# Mutating an antibody against a DUF3168 protein

The surface this antibody covers is a patchwork of helices and loops, with a pair of acidic residues, a small hydrophobic patch and a glycine-rich turn whose backbone is open to hydrogen bonding. It belongs to a DUF3168 domain-containing protein from Actinomycetes.

Target sequence: MPVLAAWPPAARIVGAVVDDVGTVVGETGTDLLVLLQGGQRVIRVRRIGGTDDRVTDIARIDVRVYAVDLSNAEVGSESVRQCLLSGPVATAHGVLDRAETEVGPQEVPSPDPENYRVVSATYRVSVRRR

Starting antibody Fv: VH: QVQLQESGPGLVKPSETLSLTCTVSGFSINNFNRHWVRQAPGKGLEWLGVIQITGKTYYNTPFTSRLTISVDTSKNQFSLKLSSVTAADTAVYYCARDKNLYGQHWGQGTLVTVSS VL: EIVLTQSPDFQSVTPKEKVTITCRASQSSEEFFHWYQQKPDQSPKLLIKHISELQSGIPSRFSGSGSGTDFTLTINSLEAEDAATYYCQQLYKGRWTFGQGTKLEIK

A model of the two together, with the target as the first chain:
């Protein structure tokens, strides 16, 4: 019995789509504060849930934008939103077929509010197997 | 695709101001740090400065009093002004995009000669 | 202020030989150290990022290593097209610093 191929990884696709807005980081690697002090926005993309209809993976994606000040984080988060809503977009990791805003950009608590601010948004992202 | 292109006068007289513009296509200049680097003929790379996405500027120490880096968001351009030039400022000038804390994209460079 | 000192300044090498270029930083900055290649009349090209990560499209004969203040670029089995000037770079608090360069020529 053949097993259906996995969907392309939605979080990596989203990361590729928003790459122009800032430095997209995975779960490891570069020191966040060093990137921010170097003048970058930092973007964290995480899948936080989702469903499927057997053809389309419908992922819930949390996108967090980090910047040294709130205004820059807000500008970055809105840029992310517009990049995602302007789809569809082909990437090296697969195609973003559609995105919808589930929760719009909002400030969330920073672990280190004296050094950086965080703006989060949640998206429903559709990806197909081919 | 992503392109940075330097433009400006190729010849500048001593004591005048060198003015260059970097035109960017494929990316918004508001999403990356904008650097200027130069290279005197036969010499190494010399970093001049940066304007970060926050608007904060850092200039290499020898240029602090003479250098201004600025942006024009509406034209997707950023600029270099270097005042009171001498023959020592003759060089190829590069603009560069800093994303992920390294020079990912560079312009082709433009030679500026300072001569009377 | 960080100073990067490369060694050697110049080297004439035979094809197929192993070449080693070193770069010493005046202060430790391990995560933001890179190597660039510049061929005559061209812009610098990113070769290795983050000490040892080859940029896409760079041949596997290039490698980088190092930690602390001492970093090395290695070319295993030099090819004629590798004749160029090589620069190390460190980024610290938004500032770029380049080494003085190492020119490789084919002999």
């Amino acid at each position: 019995m053949p097993v259906l191929a996995a969907w392309p990884p939605a979080a990596r696709i989203v990361g590729a789509v928003v790459d122009d807005v800032g430095t997209v980081v995975g779960e490891t690697g570069t020191d966040l504060l060093v990137l921010l002090q170097g003048g970058q926005r930092v973007i964290r993309v995480r899948r936080i849930g989702g469903t499927d209809d057997r053809v389309t993976d419908i992922a819930r994606i949390d996108v967090r934008v980090y910047a040294v000040d709130l205004s820059n984080a807000e500008v970055g988060s809105e840029s992310v939103r517009q990049c995602l809503l302007s789809g569809p977009v082909a990437t090296a990791h697969g195609v973003l077929d559609r995105a919808e805003t589930e929760v719009g950009p909002q400030e969330v608590p920073s672990p280190d509010p004296e050094n950086y601010r965080v703006v989060s948004a949640t998206y429903r992202v559709s990806v197909r197997r081919r | 695709q992503v392109q940075l292109q330097e433009s400006g006068p190729g010849l500048v007289k001593p004591s005048e101001t060198l003015s260059l513009t970097c035109t960017v296509s494929g990316f918004s200049i508001n999403n990356f740090n904008r650097h200027w680097v130069r290279q005197a003929p036969g010499k190494g790379l010399e970093w001049l400065g940066v304007i970060q996405i926050t608007g904060k500027t850092y200039y290499n120490t020898p240029f602090t009093s003479r250098l201004t880096i600025s942006v024009d968001t509406s034209k997707n351009q950023f600029s270099l002004k270097l005042s009171s030039v001498t023959a020592a400022d003759t060089a190829v000038y590069y603009c560069a995009r800093d994303k992920n804390l390294y020079g990912q994209h560079w312009g082709q460079g433009t030679l500026v000669t300072v001569s009377s | 202020e960080i100073v990067l000192t490369q060694s050697p300044d110049f080297q004439s090498v035979t094809p197929k030989e192993k070449v080693t270029i070193t770069c010493r930083a005046s202060q430790s900055s391990e995560e933001f150290f890179h190597w660039y290649q510049q061929k005559p009349d061209q812009s610098p090209k990113l070769l290795i990022k983050h000490i040892s990560e080859l940029q896409s499209g760079i041949p596997s004969r290039f490698s980088g290593s190092g930690s602390g203040t001492d970093f090395t670029l290695t070319i295993n089995s030099l090819e004629a097209e590798d004749a160029a000037t090589y620069y190390c770079q460190q980024l610290y608090k938004g500032r770029w610093t380049f080494g003085q360069g190492t020119k490789l020529e084919i002999k």

All structures and binding outcomes here are computed predictions rather than measurements. Antibody residues carry H: for the heavy chain or L: for the light chain, target residues have no prefix, and numbering is sequential along each chain. Each step mutates the parent sequence, the best design so far.

## Step 1: H:N100->H/L:E31->H

H:N100->H/L:E31->H is predicted to diminish binding sharply. In the parent, H:N100 in CDR-H3 rests against T23 and hydrogen-bonds to it, while L:E31 only grazes T30 and D31. The mutant cannot be placed reliably on the target. A histidine ring may fit poorly beside T23, though either mutation could be responsible.

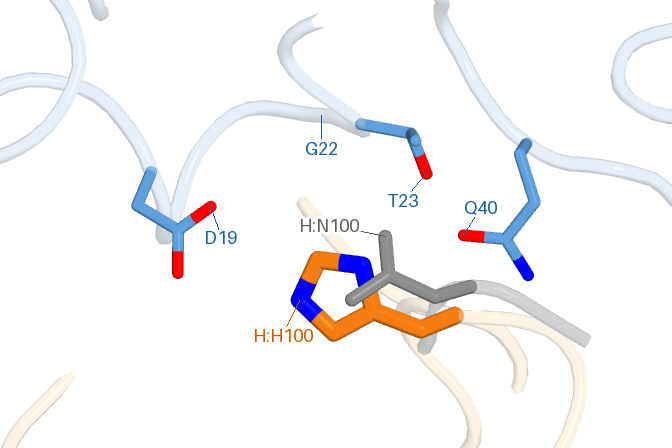
H:N100->H near T23 and G22, with the old side chain gray, the new one orange and target residues blue. Throughout, dashed lines are the polar contacts of just the one model drawn; the description keeps to bonds found in a majority of the models.

## Step 2: H:N30->M/H:K99->Y

With H:N30->M/H:K99->Y, the modelled interaction gets much weaker. H:N30 only brushes R41, but H:K99 forms a salt bridge with D19, bonds to its backbone and lies against G22. No dependable binding mode remains, plausibly because tyrosine lacks the positive charge that complements D19.

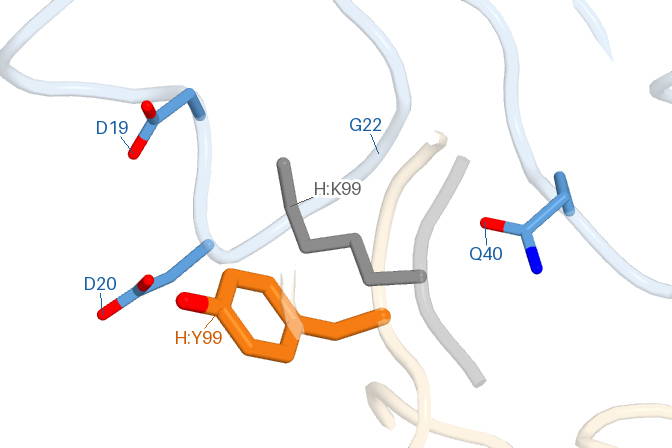
H:K99->Y beside D19, D20, G22 and Q40.

## Step 3: H:Q52->Y/L:F32->Y

H:Q52->Y/L:F32->Y is far inferior by the score. The parent's H:Q52 hydrogen-bonds to the G38 backbone and sits against G39, while L:F32 touches V34. The mutant's position is uncertain. A bulky ring might crowd the glycine turn, but this step alone cannot separate the mutations.

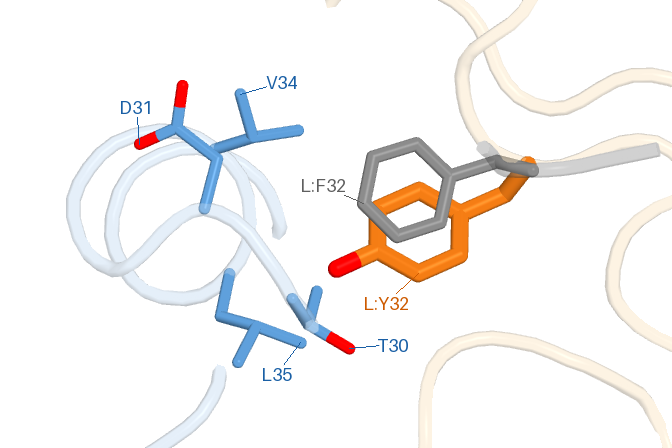
L:F32->Y, overlaid on the parent's pose, near T30, D31, V34 and L35.

## Step 4: L:F32->Y/L:Y92->N

L:F32->Y/L:Y92->N is expected to enhance affinity, and this design becomes the parent sequence. L:Y32 keeps an aromatic ring against V34 and adds a hydroxyl, while L:92 makes no lasting target contact in either form. These contacts do not explain the gain. They do show that L:Y32 can be accommodated, which points to H:Q52->Y as the likelier problem in step 3.

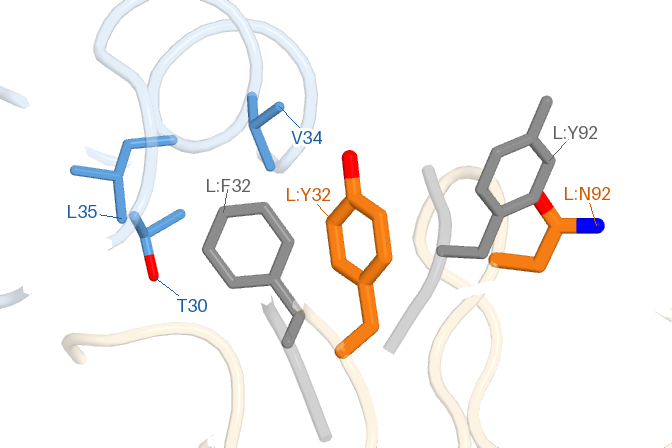
L:F32->Y/L:Y92->N, shown with T30, V34 and L35.

## Step 5: H:N30->Q/H:I53->V

The modelled interaction weakens with H:N30->Q/H:I53->V. In the new parent, the backbone of H:N30 hydrogen-bonds to R41, whereas glutamine hardly touches that residue. H:V53 settles against R41, which isoleucine only skimmed, but this packing may not make up for the lost bond.

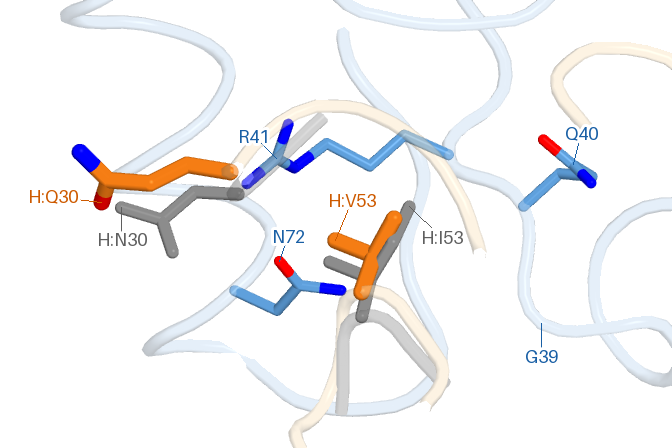
H:N30->Q/H:I53->V around G39, Q40, R41 and N72.

## Step 6: H:I53->L/L:Y32->F

H:I53->L/L:Y32->F is expected to reduce affinity. Leucine presses more closely on Q40 and R41 than isoleucine does, and phenylalanine retains the V34 contact. The cost could lie in leucine's shape or the missing hydroxyl; the contacts leave this open.

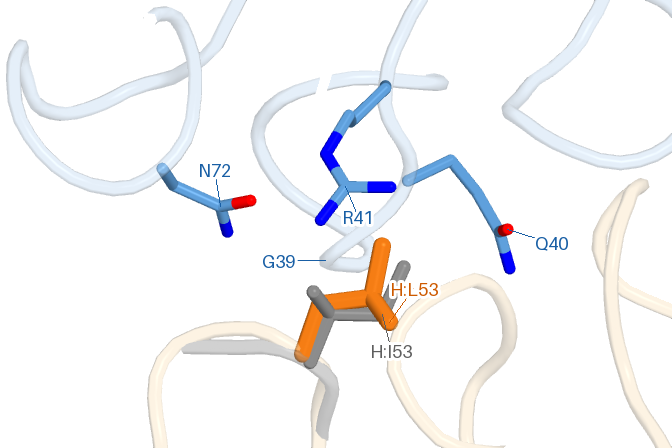
H:I53->L next to G39, Q40, R41 and N72.

## Step 7: L:Y32->F/L:K93->L

L:Y32->F/L:K93->L is inferior by the score. Phenylalanine touches both T30 and V34, and neither residue at L:93 engages the target steadily. Elsewhere, the backbone of H:K99 loses its hydrogen bond to T23. Both reversions to phenylalanine fare worse, suggesting that the hydroxyl helps, although each comes with another mutation.

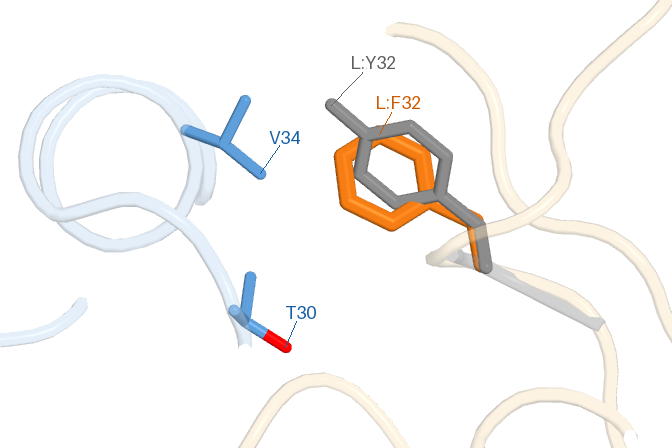
L:Y32->F beside T30 and V34.

## Step 8: H:N33->Y/H:T54->N

For H:N33->Y/H:T54->N, binding is predicted to diminish greatly. H:N33 normally hydrogen-bonds to the G38 backbone, while H:T54 sits at the fringe near V68, D69 and N72. The mutant has no convincing placement. As in step 3, tyrosine replaces an amide that binds the glycine turn, where there may be little room for a ring.

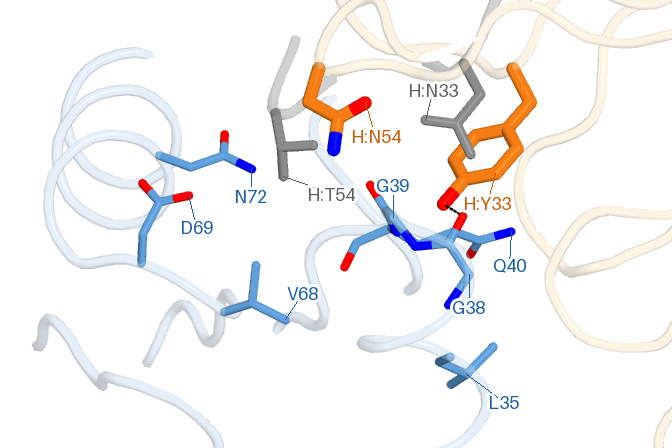
H:N33->Y/H:T54->N with G38, G39, V68, D69 and N72.

## Step 9: H:N31->Y/H:Q52->S

H:N31->Y/H:Q52->S makes the modelled interaction far weaker. The parent's H:N31 nestles against D20 and V21 and hydrogen-bonds to R41, and H:Q52 bonds to the G38 backbone. Tyrosine may be too large for the first role and serine too short for the second, but there is no trustworthy mutant complex to inspect.

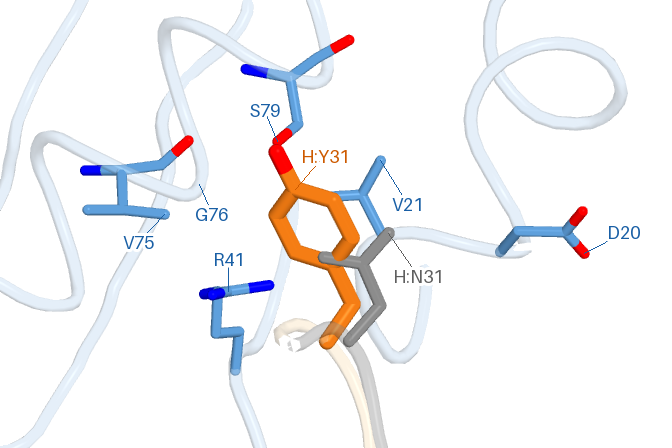
H:N31->Y, superimposed on the parent's pose, near D20, V21, R41 and S79.

## Step 10: H:K99->Y/L:E31->H

H:K99->Y/L:E31->H is expected to reduce affinity severely. L:E31 is peripheral, near T30 and V34. H:K99, by contrast, pairs with the charge of D19, bonds to the backbones of D19 and G22, and reaches T23 and Q40 through its own backbone. As in step 2, the antibody finds no reliable position, which supports a need for lysine here, though L:E31->H also recurs from step 1.

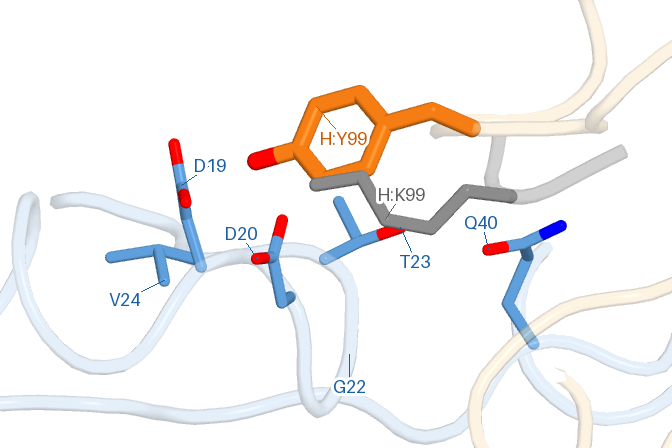
H:K99->Y among D19, D20, G22, T23 and Q40.

## Step 11: H:G26->L/H:N31->Y

By the score, H:G26->L/H:N31->Y is far inferior. H:G26 only grazes D20, whereas H:N31 links D20, V21 and R41. Both designs with H:Y31 lack a settled binding mode, suggesting that tyrosine is too bulky there. Losing a flexible glycine could also strain CDR-H1.

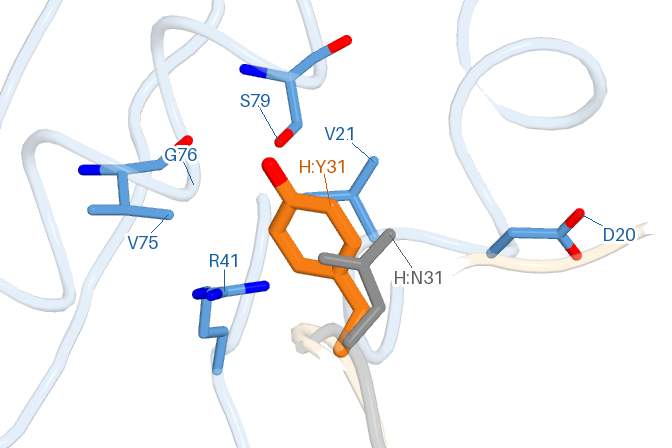
H:N31->Y, laid onto the parent's pose, with D20, V21 and R41.

## Step 12: H:N31->K/L:Y32->W

H:N31->K/L:Y32->W is predicted to diminish binding steeply. The antibody adopts a different pose: H:K31 leaves D20, V21 and R41 for a salt bridge with E114, and L:W32 trades V34 for G39, V68 and N72, bonding to the G39 backbone. Repulsion between lysine and R41, or tryptophan's bulk, may disfavor the original arrangement.

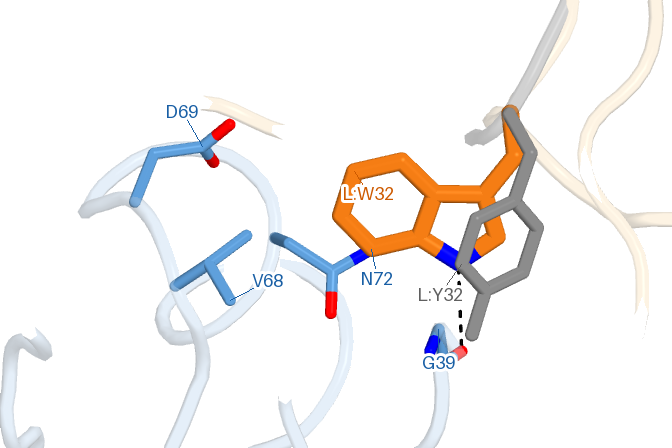
L:Y32->W near G39, V68, D69 and N72, with the parent overlaid on the new pose.

## Step 13: H:N33->S/H:D98->L

With H:N33->S/H:D98->L, the modelled interaction gets weaker. Serine bonds to the backbone of G39 instead of G38, and leucine gives up the hydrogen bonds that H:D98 makes to Q40.

The neighbors shift too. H:Q52 moves its bond from G38 to Q37, and H:K99 loses its packing against D19 and its bond to G22. New D20 contacts from H:N31 and H:F32 apparently do not compensate.

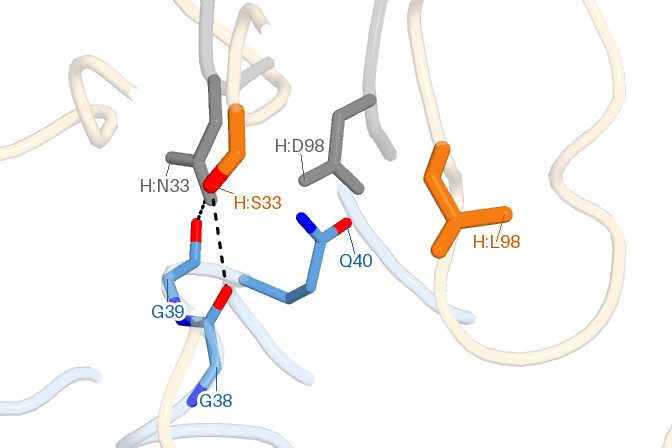
H:N33->S/H:D98->L along G38, G39 and Q40.

## Step 14: H:L101->I/L:Y32->M

H:L101->I/L:Y32->M is expected to reduce affinity. H:L101 covers V34, L35, G38 and Q40, but isoleucine, which branches closer to the backbone, keeps only L35 and Q40. Methionine at L:32 also leaves V34 and merely brushes T30.

Uncovering this hydrophobic valine is a plausible cost. Although H:N100 gains packing against T23, H:N31 slips off D20 and H:K99 loses bonds to G22 and T23.

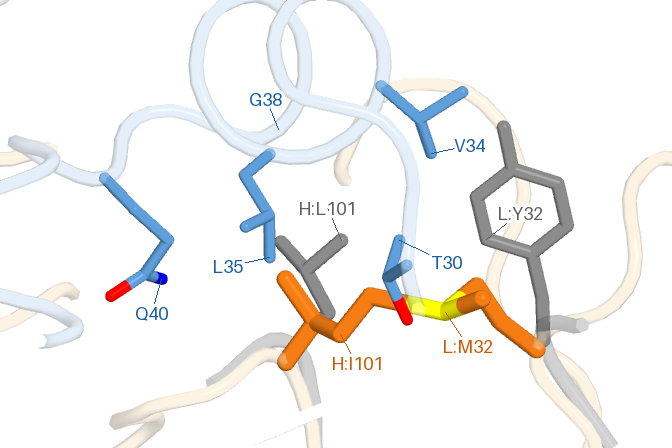
H:L101->I/L:Y32->M with T30, V34, L35, G38 and Q40.

## Step 15: H:F27->K/L:H50->N

H:F27->K/L:H50->N leaves predicted binding about unchanged, and the parent sequence is kept. Lysine lies against D20 as phenylalanine does, while L:N50 drops the histidine's hydrogen bonds to T28 and T30. Those bonds may contribute little, or the mutations may offset each other.

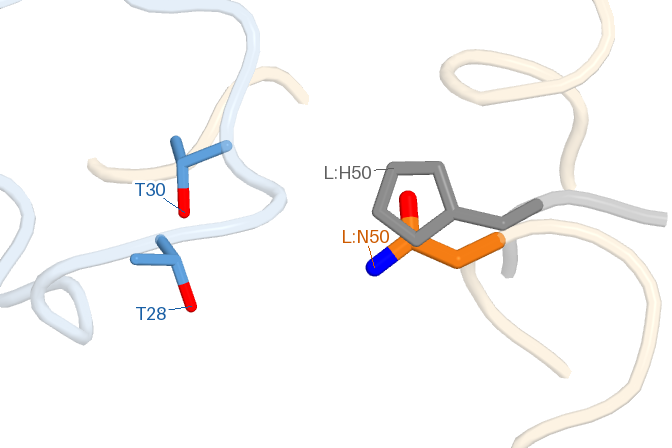
L:H50->N beside T28 and T30.

## Step 16: H:N31->H/L:L91->Y

H:N31->H/L:L91->Y is predicted to boost binding, and both mutations are carried forward. Histidine preserves the contacts with D20 and V21 and the hydrogen bond to R41. Smaller than tyrosine and usually neutral, it may fill this site without crowding it or repelling R41.

L:Y91 lightly touches V34, Q37 and G38, where leucine has no stable contact, and L:H50 loses its bond to T28. Either mutation, or both, could supply the gain.

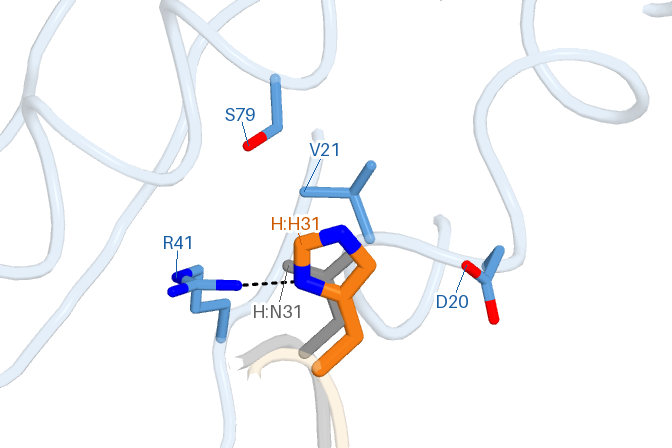
H:N31->H among D20, V21, R41 and S79.

## The final design

The best design comes from step 16 and is far superior to the start by the score, with a confidently predicted interface. It carries H:N31->H/L:F32->Y/L:L91->Y/L:Y92->N.

Final sequence: VH: QVQLQESGPGLVKPSETLSLTCTVSGFSINHFNRHWVRQAPGKGLEWLGVIQITGKTYYNTPFTSRLTISVDTSKNQFSLKLSSVTAADTAVYYCARDKNLYGQHWGQGTLVTVSS VL: EIVLTQSPDFQSVTPKEKVTITCRASQSSEEYFHWYQQKPDQSPKLLIKHISELQSGIPSRFSGSGSGTDFTLTINSLEAEDAATYYCQQYNKGRWTFGQGTKLEIK

In this complex, H:R97 forms a salt bridge with D20, and L:Y32 hydrogen-bonds to D31, a possible role for its hydroxyl.

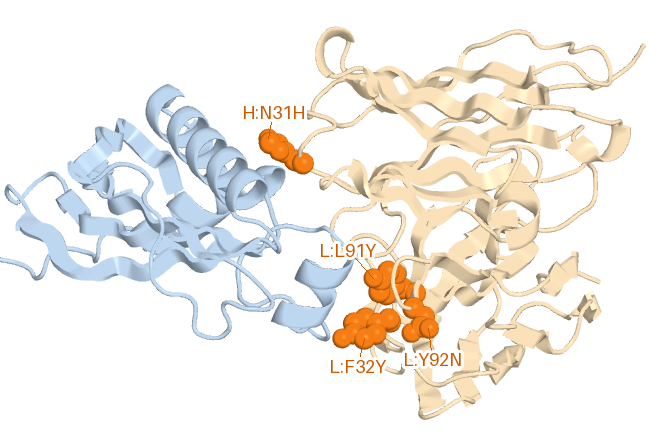
The final complex, with the target pale blue, the antibody pale orange and the side chains that differ from the start as orange spheres.

## What this target wants from a binder

The predictions favor an interface led by the heavy chain. Positive charges at H:K99 and H:R97 meet the acidic D19 and D20. Amides at H:N33 and H:Q52 bind the G38 backbone, while the short polar H:D98 and H:N100 engage Q40 and T23. Between D20, V21 and R41, H:31 appears to suit a compact hydrogen-bonding residue such as histidine or asparagine. The hydrophobic patch is best covered, among the designs tried, by leucine at H:101 on V34 and L35 and tyrosine at L:32 on V34.

The predictions disfavor designs with tyrosine at H:31, H:33, H:52 or H:99, along with those that uncover V34, lose the H:D98 bonds to Q40, or combine lysine at H:31 with tryptophan at L:32. Since every mutation comes with a partner, these preferences at single positions remain inferences.